Researcher: How can a small helical binder cover a site where greasy side chains lie among charged groups and backbone atoms that need hydrogen-bond partners? The target is the water stress and hypersensitive response domain-containing protein from Archaeoglobus fulgidus.

Target sequence: MESVKAMWGVVTDSQTEIVALAKVRNEDVVPIVVSGYHYTIEMNGVKVADGYENSPVTVKPKSKTTLKFSLRLNNSFIREWWVTHIANGEKTKIRVAIKPTIEVGGRDVEVPVFLRESEFTTKLLS

Starting minibinder: MTQEEYEREAREIIREIKATAAAGGSDARRDIIEFFERLPLPEIGILSKYVIIRAVFNDNPDGTLDLD

Modeller: It must bury the nonpolar surface while keeping polar groups satisfied. Every structure and binding effect here is computed, not measured. Each binder mutant is compared with the template, the best design so far, which changes only when a mutant improves on it.

Researcher: Any binding benefit from arginine in place of Ala22 and valine in place of Ile32?

Modeller: Yes, a predicted benefit, and both enter the template. Val32 keeps target Ile86 and adds Leu125, while binder Arg22 makes no lasting contact. Better nonpolar packing is plausible, but neither mutation is isolated.

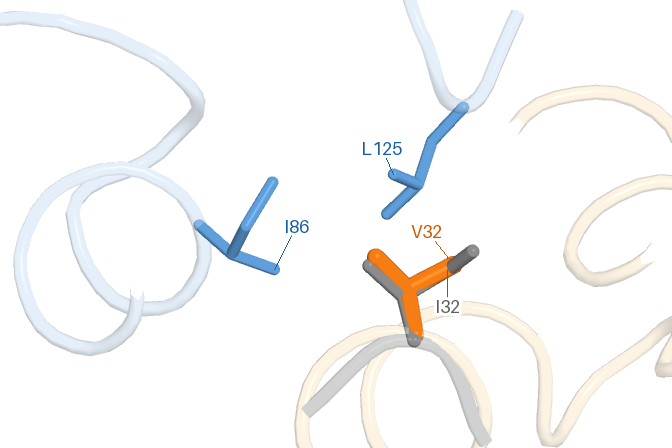
Valine (orange) in place of Ile32 (gray), with target Ile86 and Leu125 (blue). Only one of the repeated predictions is pictured each time, with dashes for its possible hydrogen bonds; a bond that most other predictions lack is treated as absent in the text.

Researcher: Does leucine in place of Phe36, with arginine in place of Pro42, make a weaker binder?

Modeller: No, predicted binding is about the same. Leu36 loses target Ile86 but still covers Trp82, which may suffice. Position 42 shifts from target Asp13 to Thr12.

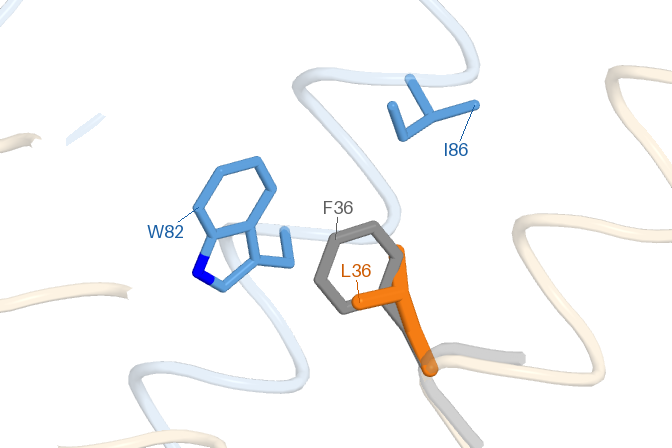
Leucine in place of Phe36, with target Trp82 and Ile86.

Researcher: Would you expect isoleucine in place of Gly45 and phenylalanine in place of Lys49 to destabilise the complex?

Modeller: Yes, it is predicted to be destabilised. Phe49 cannot make lysine's hydrogen bond to the target's Glu17 backbone. Both new side chains press against target Trp8, so crowding may contribute.

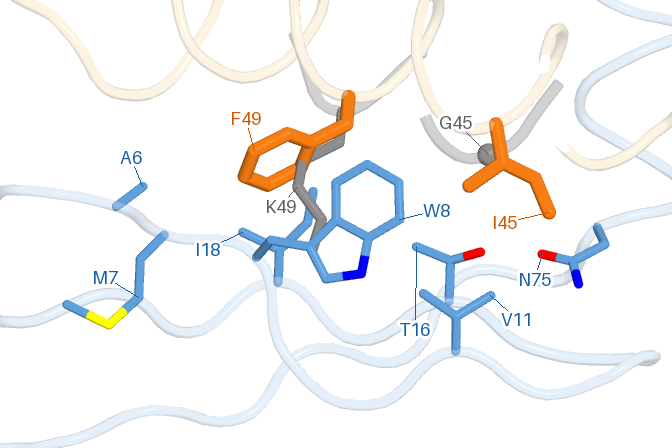
Phenylalanine in place of Lys49 and isoleucine in place of Gly45, with target Trp8, Thr16 and Ile18.

Researcher: Do glutamine in place of Arg29, aspartate in place of Phe57 and arginine in place of Asp62 leave binding unchanged?

Modeller: Yes, roughly, as modelled. Packing on target Leu125 and Val4 fades, and Arg62 only grazes the target. A new hydrogen bond from binder Asn58 to target Arg116 may compensate.

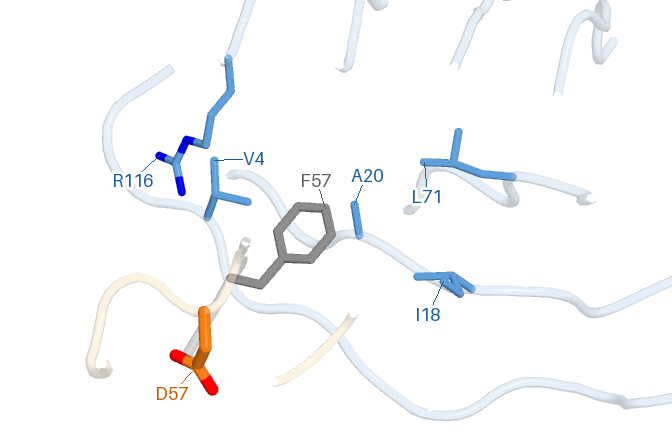
Aspartate in place of Phe57, with target Val4 and Arg116.

Researcher: Any benefit from arginine in place of Glu37 and lysine in place of Leu65?

Modeller: No predicted benefit, no harm. Lys65 loses the backbone pairing with target Thr121, perhaps offset by binder Arg37 reaching target Val83.

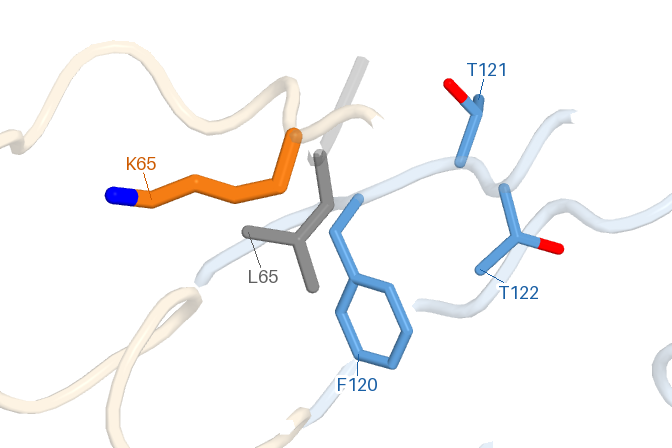
Lysine in place of Leu65, with target Phe120, Thr121 and Thr122.

Researcher: Do glycine in place of Ala21, methionine in place of Ile46 and threonine in place of Ala55 weaken binding?

Modeller: Yes, predicted binding is weaker. Met46 gains target Val11, but binder Gly21 nearly lets go of target Leu125, and binder Thr55 brings a hydroxyl toward target Phe120. Lost packing, added polarity or glycine's flexibility in a helix could be responsible.

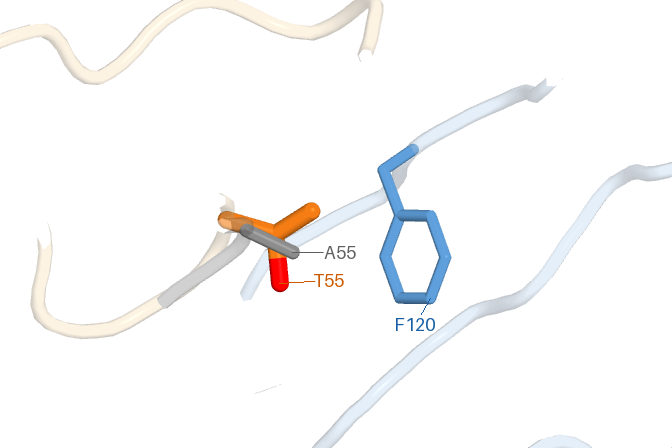
Threonine in place of Ala55, with target Phe120.

Researcher: Would leucine in place of Glu37 and alanine in place of Lys49 destabilise the complex?

Modeller: No, it is predicted to be stabilised, and both join the template. Leu37 rests on nonpolar target Val83. Binder Ala49 gives up the bond to target Glu17 but keeps Trp8 and Ile18. Binder Gln3 and Tyr6 now hydrogen-bond to the target backbone at Trp8 and Gly9, perhaps because alanine leaves room for the first helix.

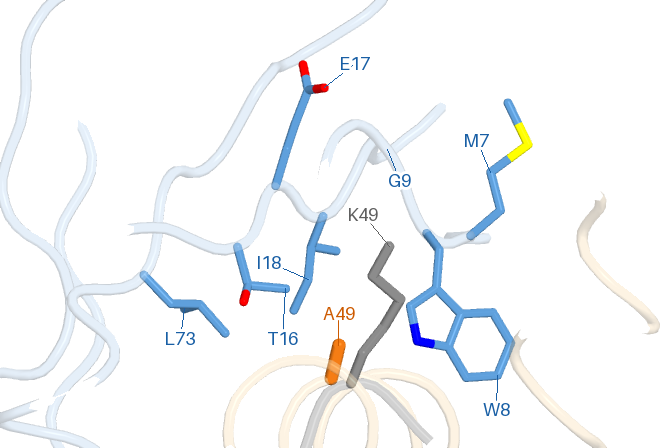
Alanine in place of Lys49, with target Trp8, Glu17 and Ile18.

Researcher: Do leucine in place of Glu7, tyrosine in place of Ala49 and valine in place of Asn58 leave binding unchanged?

Modeller: No, computed binding goes down. Leu7 still touches target Trp8. Binder Tyr49 bonds to the target backbone but seems to displace binder Gln3 and Tyr6, and Val58 loses asparagine's bond to target Ala6.

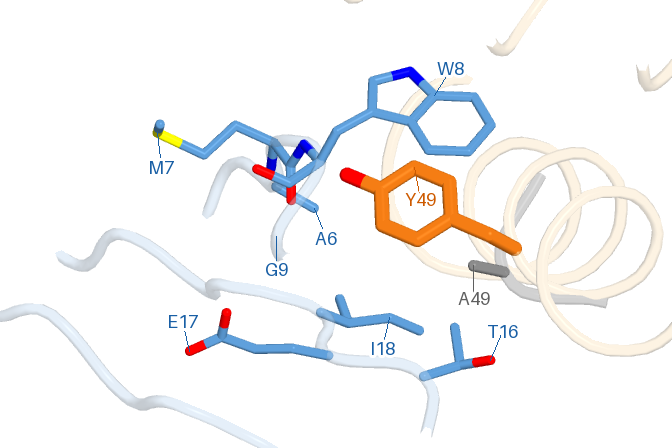
Tyrosine in place of Ala49, with target Met7, Trp8 and Gly9.

Researcher: Any benefit from histidine in place of Leu41 and methionine in place of Leu47?

Modeller: None. The pair is a predicted liability. Met47 stays on target Trp82, while binder His41 adds hydrogen bonds to target Asp13 and Arg79. These may not repay stripping water from a polar ring, and binder Ile44 also loses target Ile78.

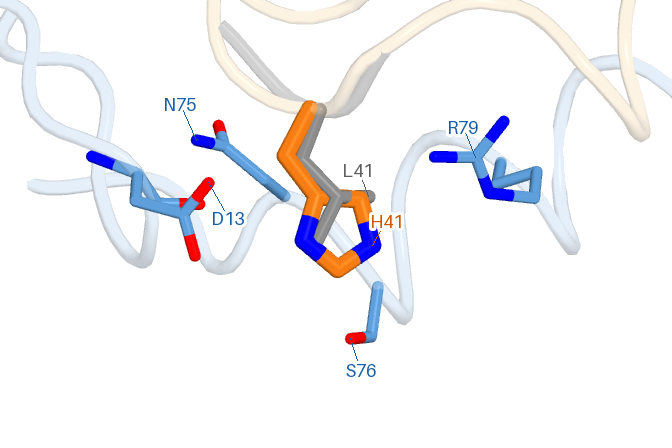
Histidine in place of Leu41, with target Asp13, Asn75 and Arg79.

Researcher: Do isoleucine in place of Gly45, aspartate in place of Asn58 and asparagine in place of Leu65 make a weaker binder?

Modeller: Yes, far weaker in the prediction. Ile45 meets target Thr16 and Asn75, and binder Leu41 loses its backbone bond to that asparagine, as it does in the earlier Ile45 mutant, suggesting crowding. The other mutations drop the bond to target Ala6 and packing on target Phe120.

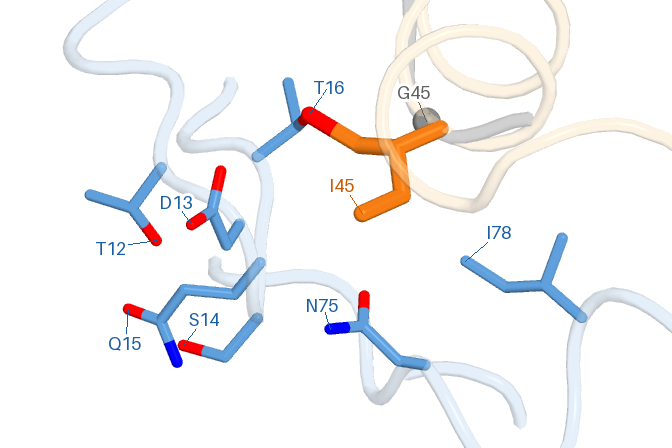
Isoleucine in place of Gly45, with target Gln15, Thr16 and Asn75.

Researcher: Would you expect alanine in place of Ile33 and asparagine in place of Ala49 to destabilise the complex?

Modeller: Yes, a large destabilisation is expected. Ala33 no longer reaches the target's nonpolar Val83, Ile86 and Ala87. Binder Asn49 bonds to target Glu17, but the first helix loses its bonds to target Trp8 and Gly9.

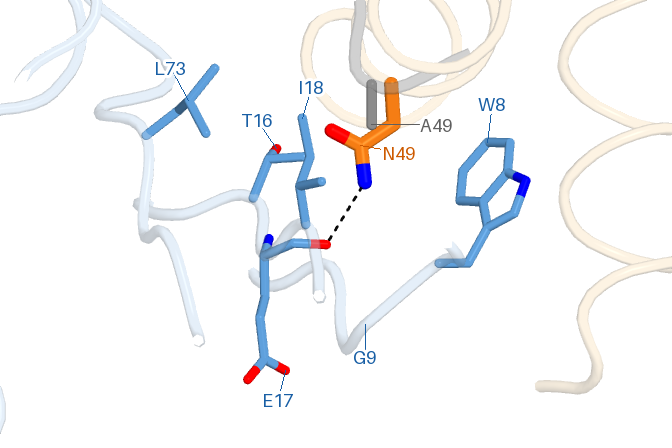
Asparagine in place of Ala49, with target Trp8, Gly9 and Glu17.

Researcher: On this template, do leucine in place of Phe36 and arginine in place of Pro42 leave binding unchanged?

Modeller: Yes, predicted binding again hardly moves. Leu36 keeps target Trp82 and binder Arg42 meets target Thr12, so an aromatic ring at 36 seems dispensable.

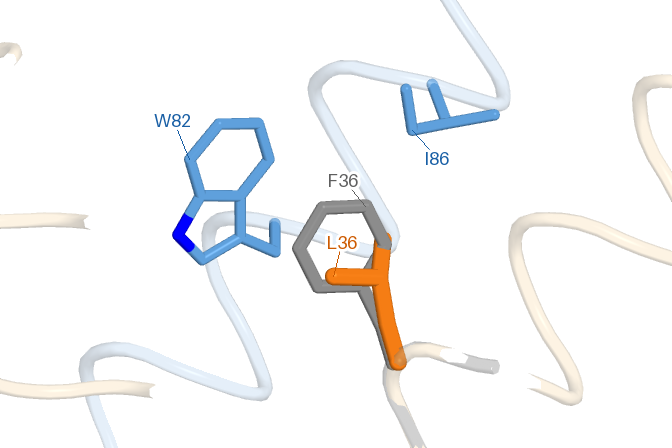
Leucine in place of Phe36, with target Trp82 and Ile86.

Researcher: Any benefit from histidine in place of Pro42, leucine in place of Tyr50 and valine in place of Ala55?

Modeller: Neither benefit nor harm is predicted. His42 only brushes the target, while Leu50 and Val55 preserve nonpolar contact with target Trp8 and Phe120 respectively.

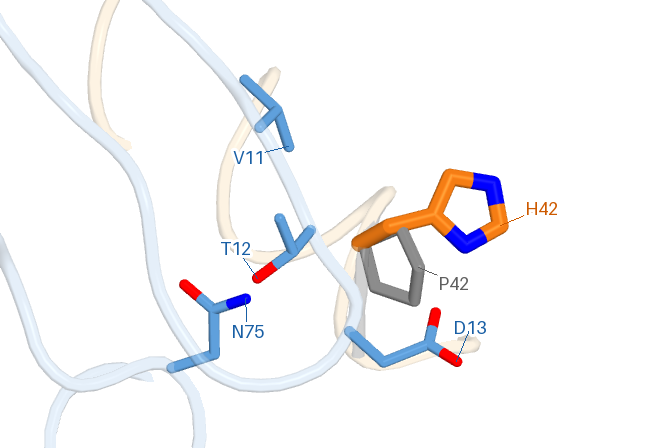
Histidine in place of Pro42, with target Thr12 and Asp13.

Researcher: Do threonine in place of Ile44 and alanine in place of Val56 weaken binding?

Modeller: No, modelled binding is about the same. Thr44 loses target Trp82, and binder Ala56 loses target Ile94 and Val96 while keeping its backbone bond to target Arg116. The contacts don't explain this tolerance.

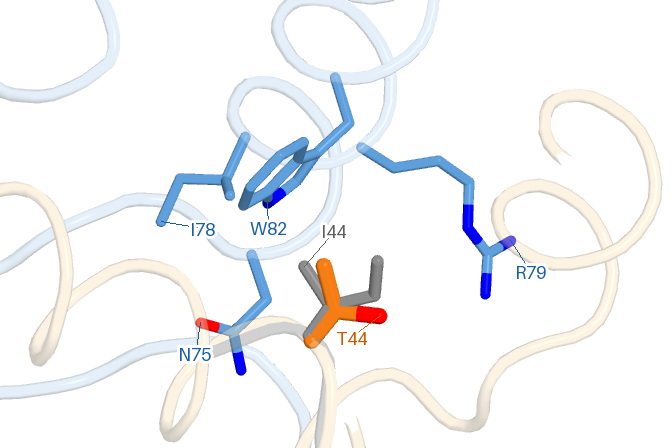
Threonine in place of Ile44, with target Ile78, Arg79 and Trp82.

Researcher: Would leucine in place of Ile14 and aspartate in place of Phe36 destabilise the complex?

Modeller: Yes, severely by prediction, and the binder can no longer be placed reliably. Ile14 is peripheral in the template, whereas Phe36 covers target Trp82 and Ile86. A charge on that greasy patch is the likelier cause, though it is not isolated.

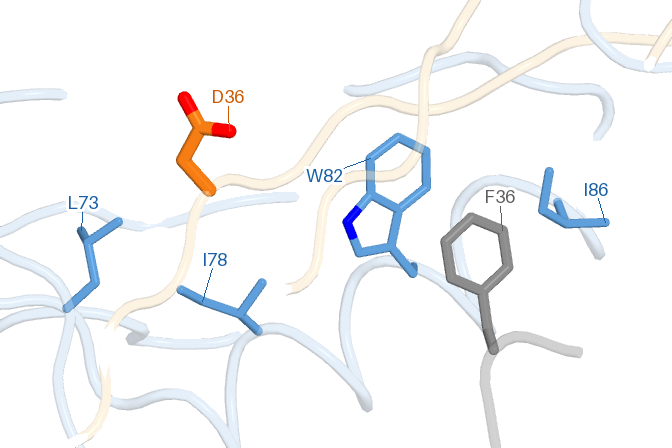
Aspartate in place of Phe36, overlaid on the template's pose, with target Trp82 and Ile86.

Researcher: Do methionine in place of Ala49 and tyrosine in place of Phe57 leave binding unchanged?

Modeller: Yes, essentially, as computed. The first helix again loses its bonds to target Trp8 and Gly9, but binder Met49 spreads onto target Val11 and Thr16. Binder Tyr57 trades some packing for a bond to the target's Ala6 backbone. Gains and losses may cancel.

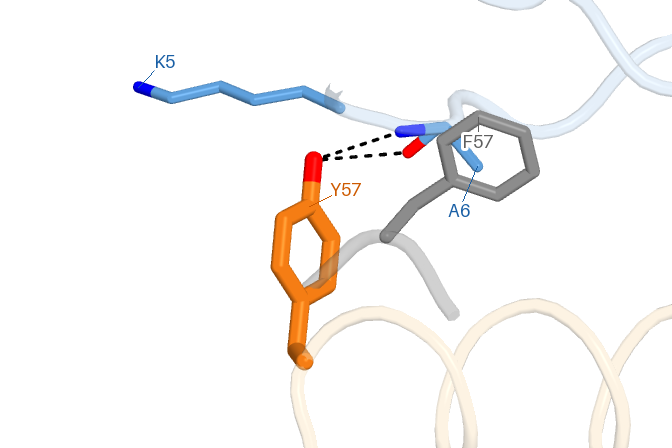
Tyrosine in place of Phe57, with the template overlaid on the mutant's pose beside target Lys5 and Ala6.

Researcher: Any benefit from methionine in place of Ser48 and isoleucine in place of Val56?

Modeller: None. They are a large predicted liability. Both touch more of the target, but Met48 forfeits serine's hydrogen bond to target Trp82, and binder Val32 slips off target Ile86 and Leu125. The added bulk may shift the second helix.

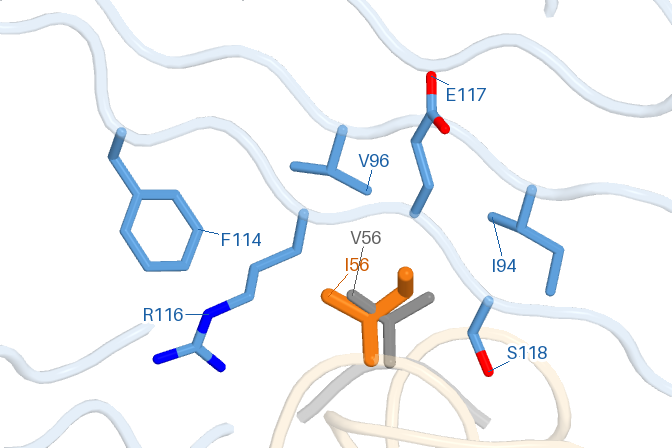
Isoleucine in place of Val56, with target Ile94, Val96 and Arg116.

Researcher: Do alanine in place of Glu7 and isoleucine in place of Val51 make a weaker binder?

Modeller: No, predicted binding holds about level. Ala7 still meets target Trp8, and binder Ile51 lies against target Trp82 and Phe120 much as valine does.

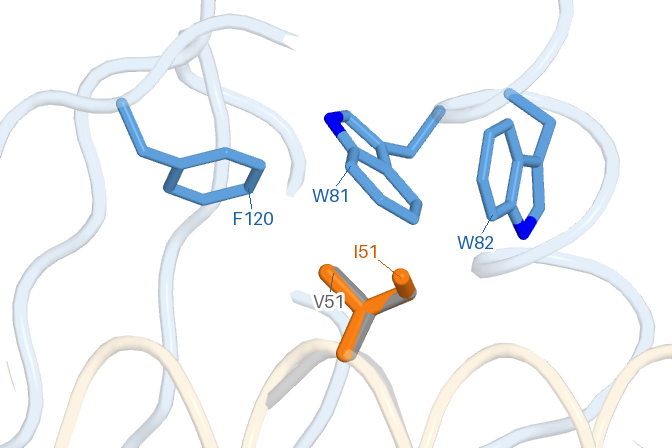
Isoleucine in place of Val51, with target Trp82 and Phe120.

Researcher: Would arginine in place of Glu12, arginine in place of Pro42 and proline in place of Asn60 destabilise the complex?

Modeller: No, it is predicted to be stabilised, and all three are kept. Position 42 moves from target Asp13 to Thr12, as in earlier mutants that show no gain. Binder Arg12 has no lasting contact, and binder Pro60 only skims target Arg116, so the contacts leave the improvement unexplained.

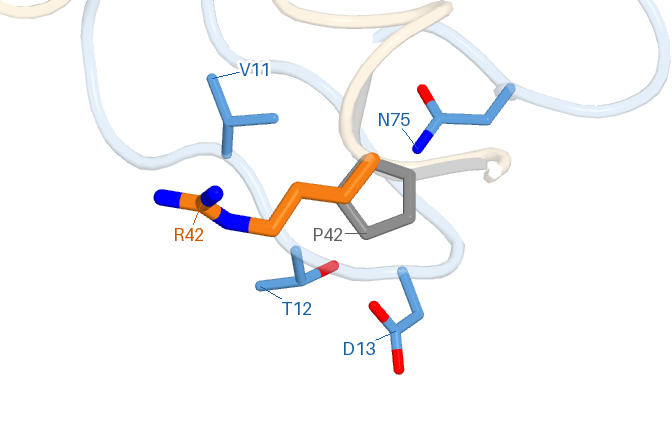
Arginine in place of Pro42, with target Thr12 and Asp13.

Researcher: Which design is best overall?

Modeller: That mutant, carrying Arg12, Arg22, Val32, Leu37, Arg42, Ala49 and Pro60. Its predicted binding is far better than the starting design's, and its interface is modelled with confidence.

Final sequence: MTQEEYEREARRIIREIKATARAGGSDARRDVIEFFLRLPLREIGILSAYVIIRAVFNDPPDGTLDLD

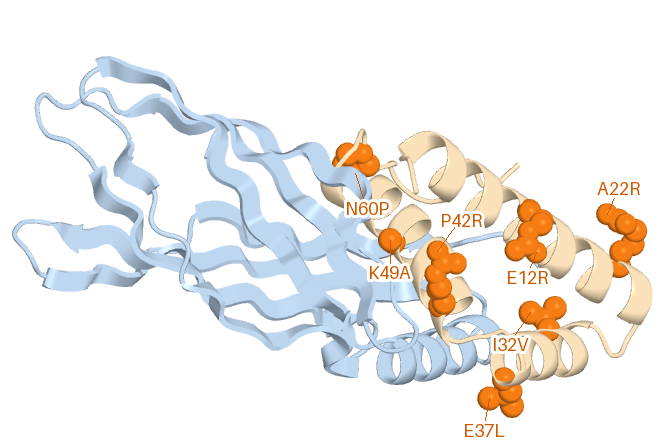
The final complex, with the target pale blue, the binder pale orange and side chains that differ from the start as orange spheres.

Researcher: What does this target want from a binder?

Modeller: The predictions favor nonpolar side chains at binder positions 32, 33, 36 and 37, covering target Trp82, Val83, Ile86 and Leu125. Along the third helix, they favor leucine at 41, glycine at 45, serine at 48 to bond with target Trp82, and nonpolar residues at 51 and 55 against target Phe120. Alanine at 49 appears to let binder Gln3 and Tyr6 reach the target backbone, though methionine is tolerated alongside Tyr57. Binder Asn58 adds a bond to target Ala6.

They disfavor mutants with a charge at 36, bulk at 45 or 48, an aromatic ring or asparagine at 49, or trimmed side chains at 21 or 33. Because the mutations come in groups, these assignments are inferences. Extra contacts alone do not ensure better predicted binding, especially when existing hydrogen bonds are lost in exchange.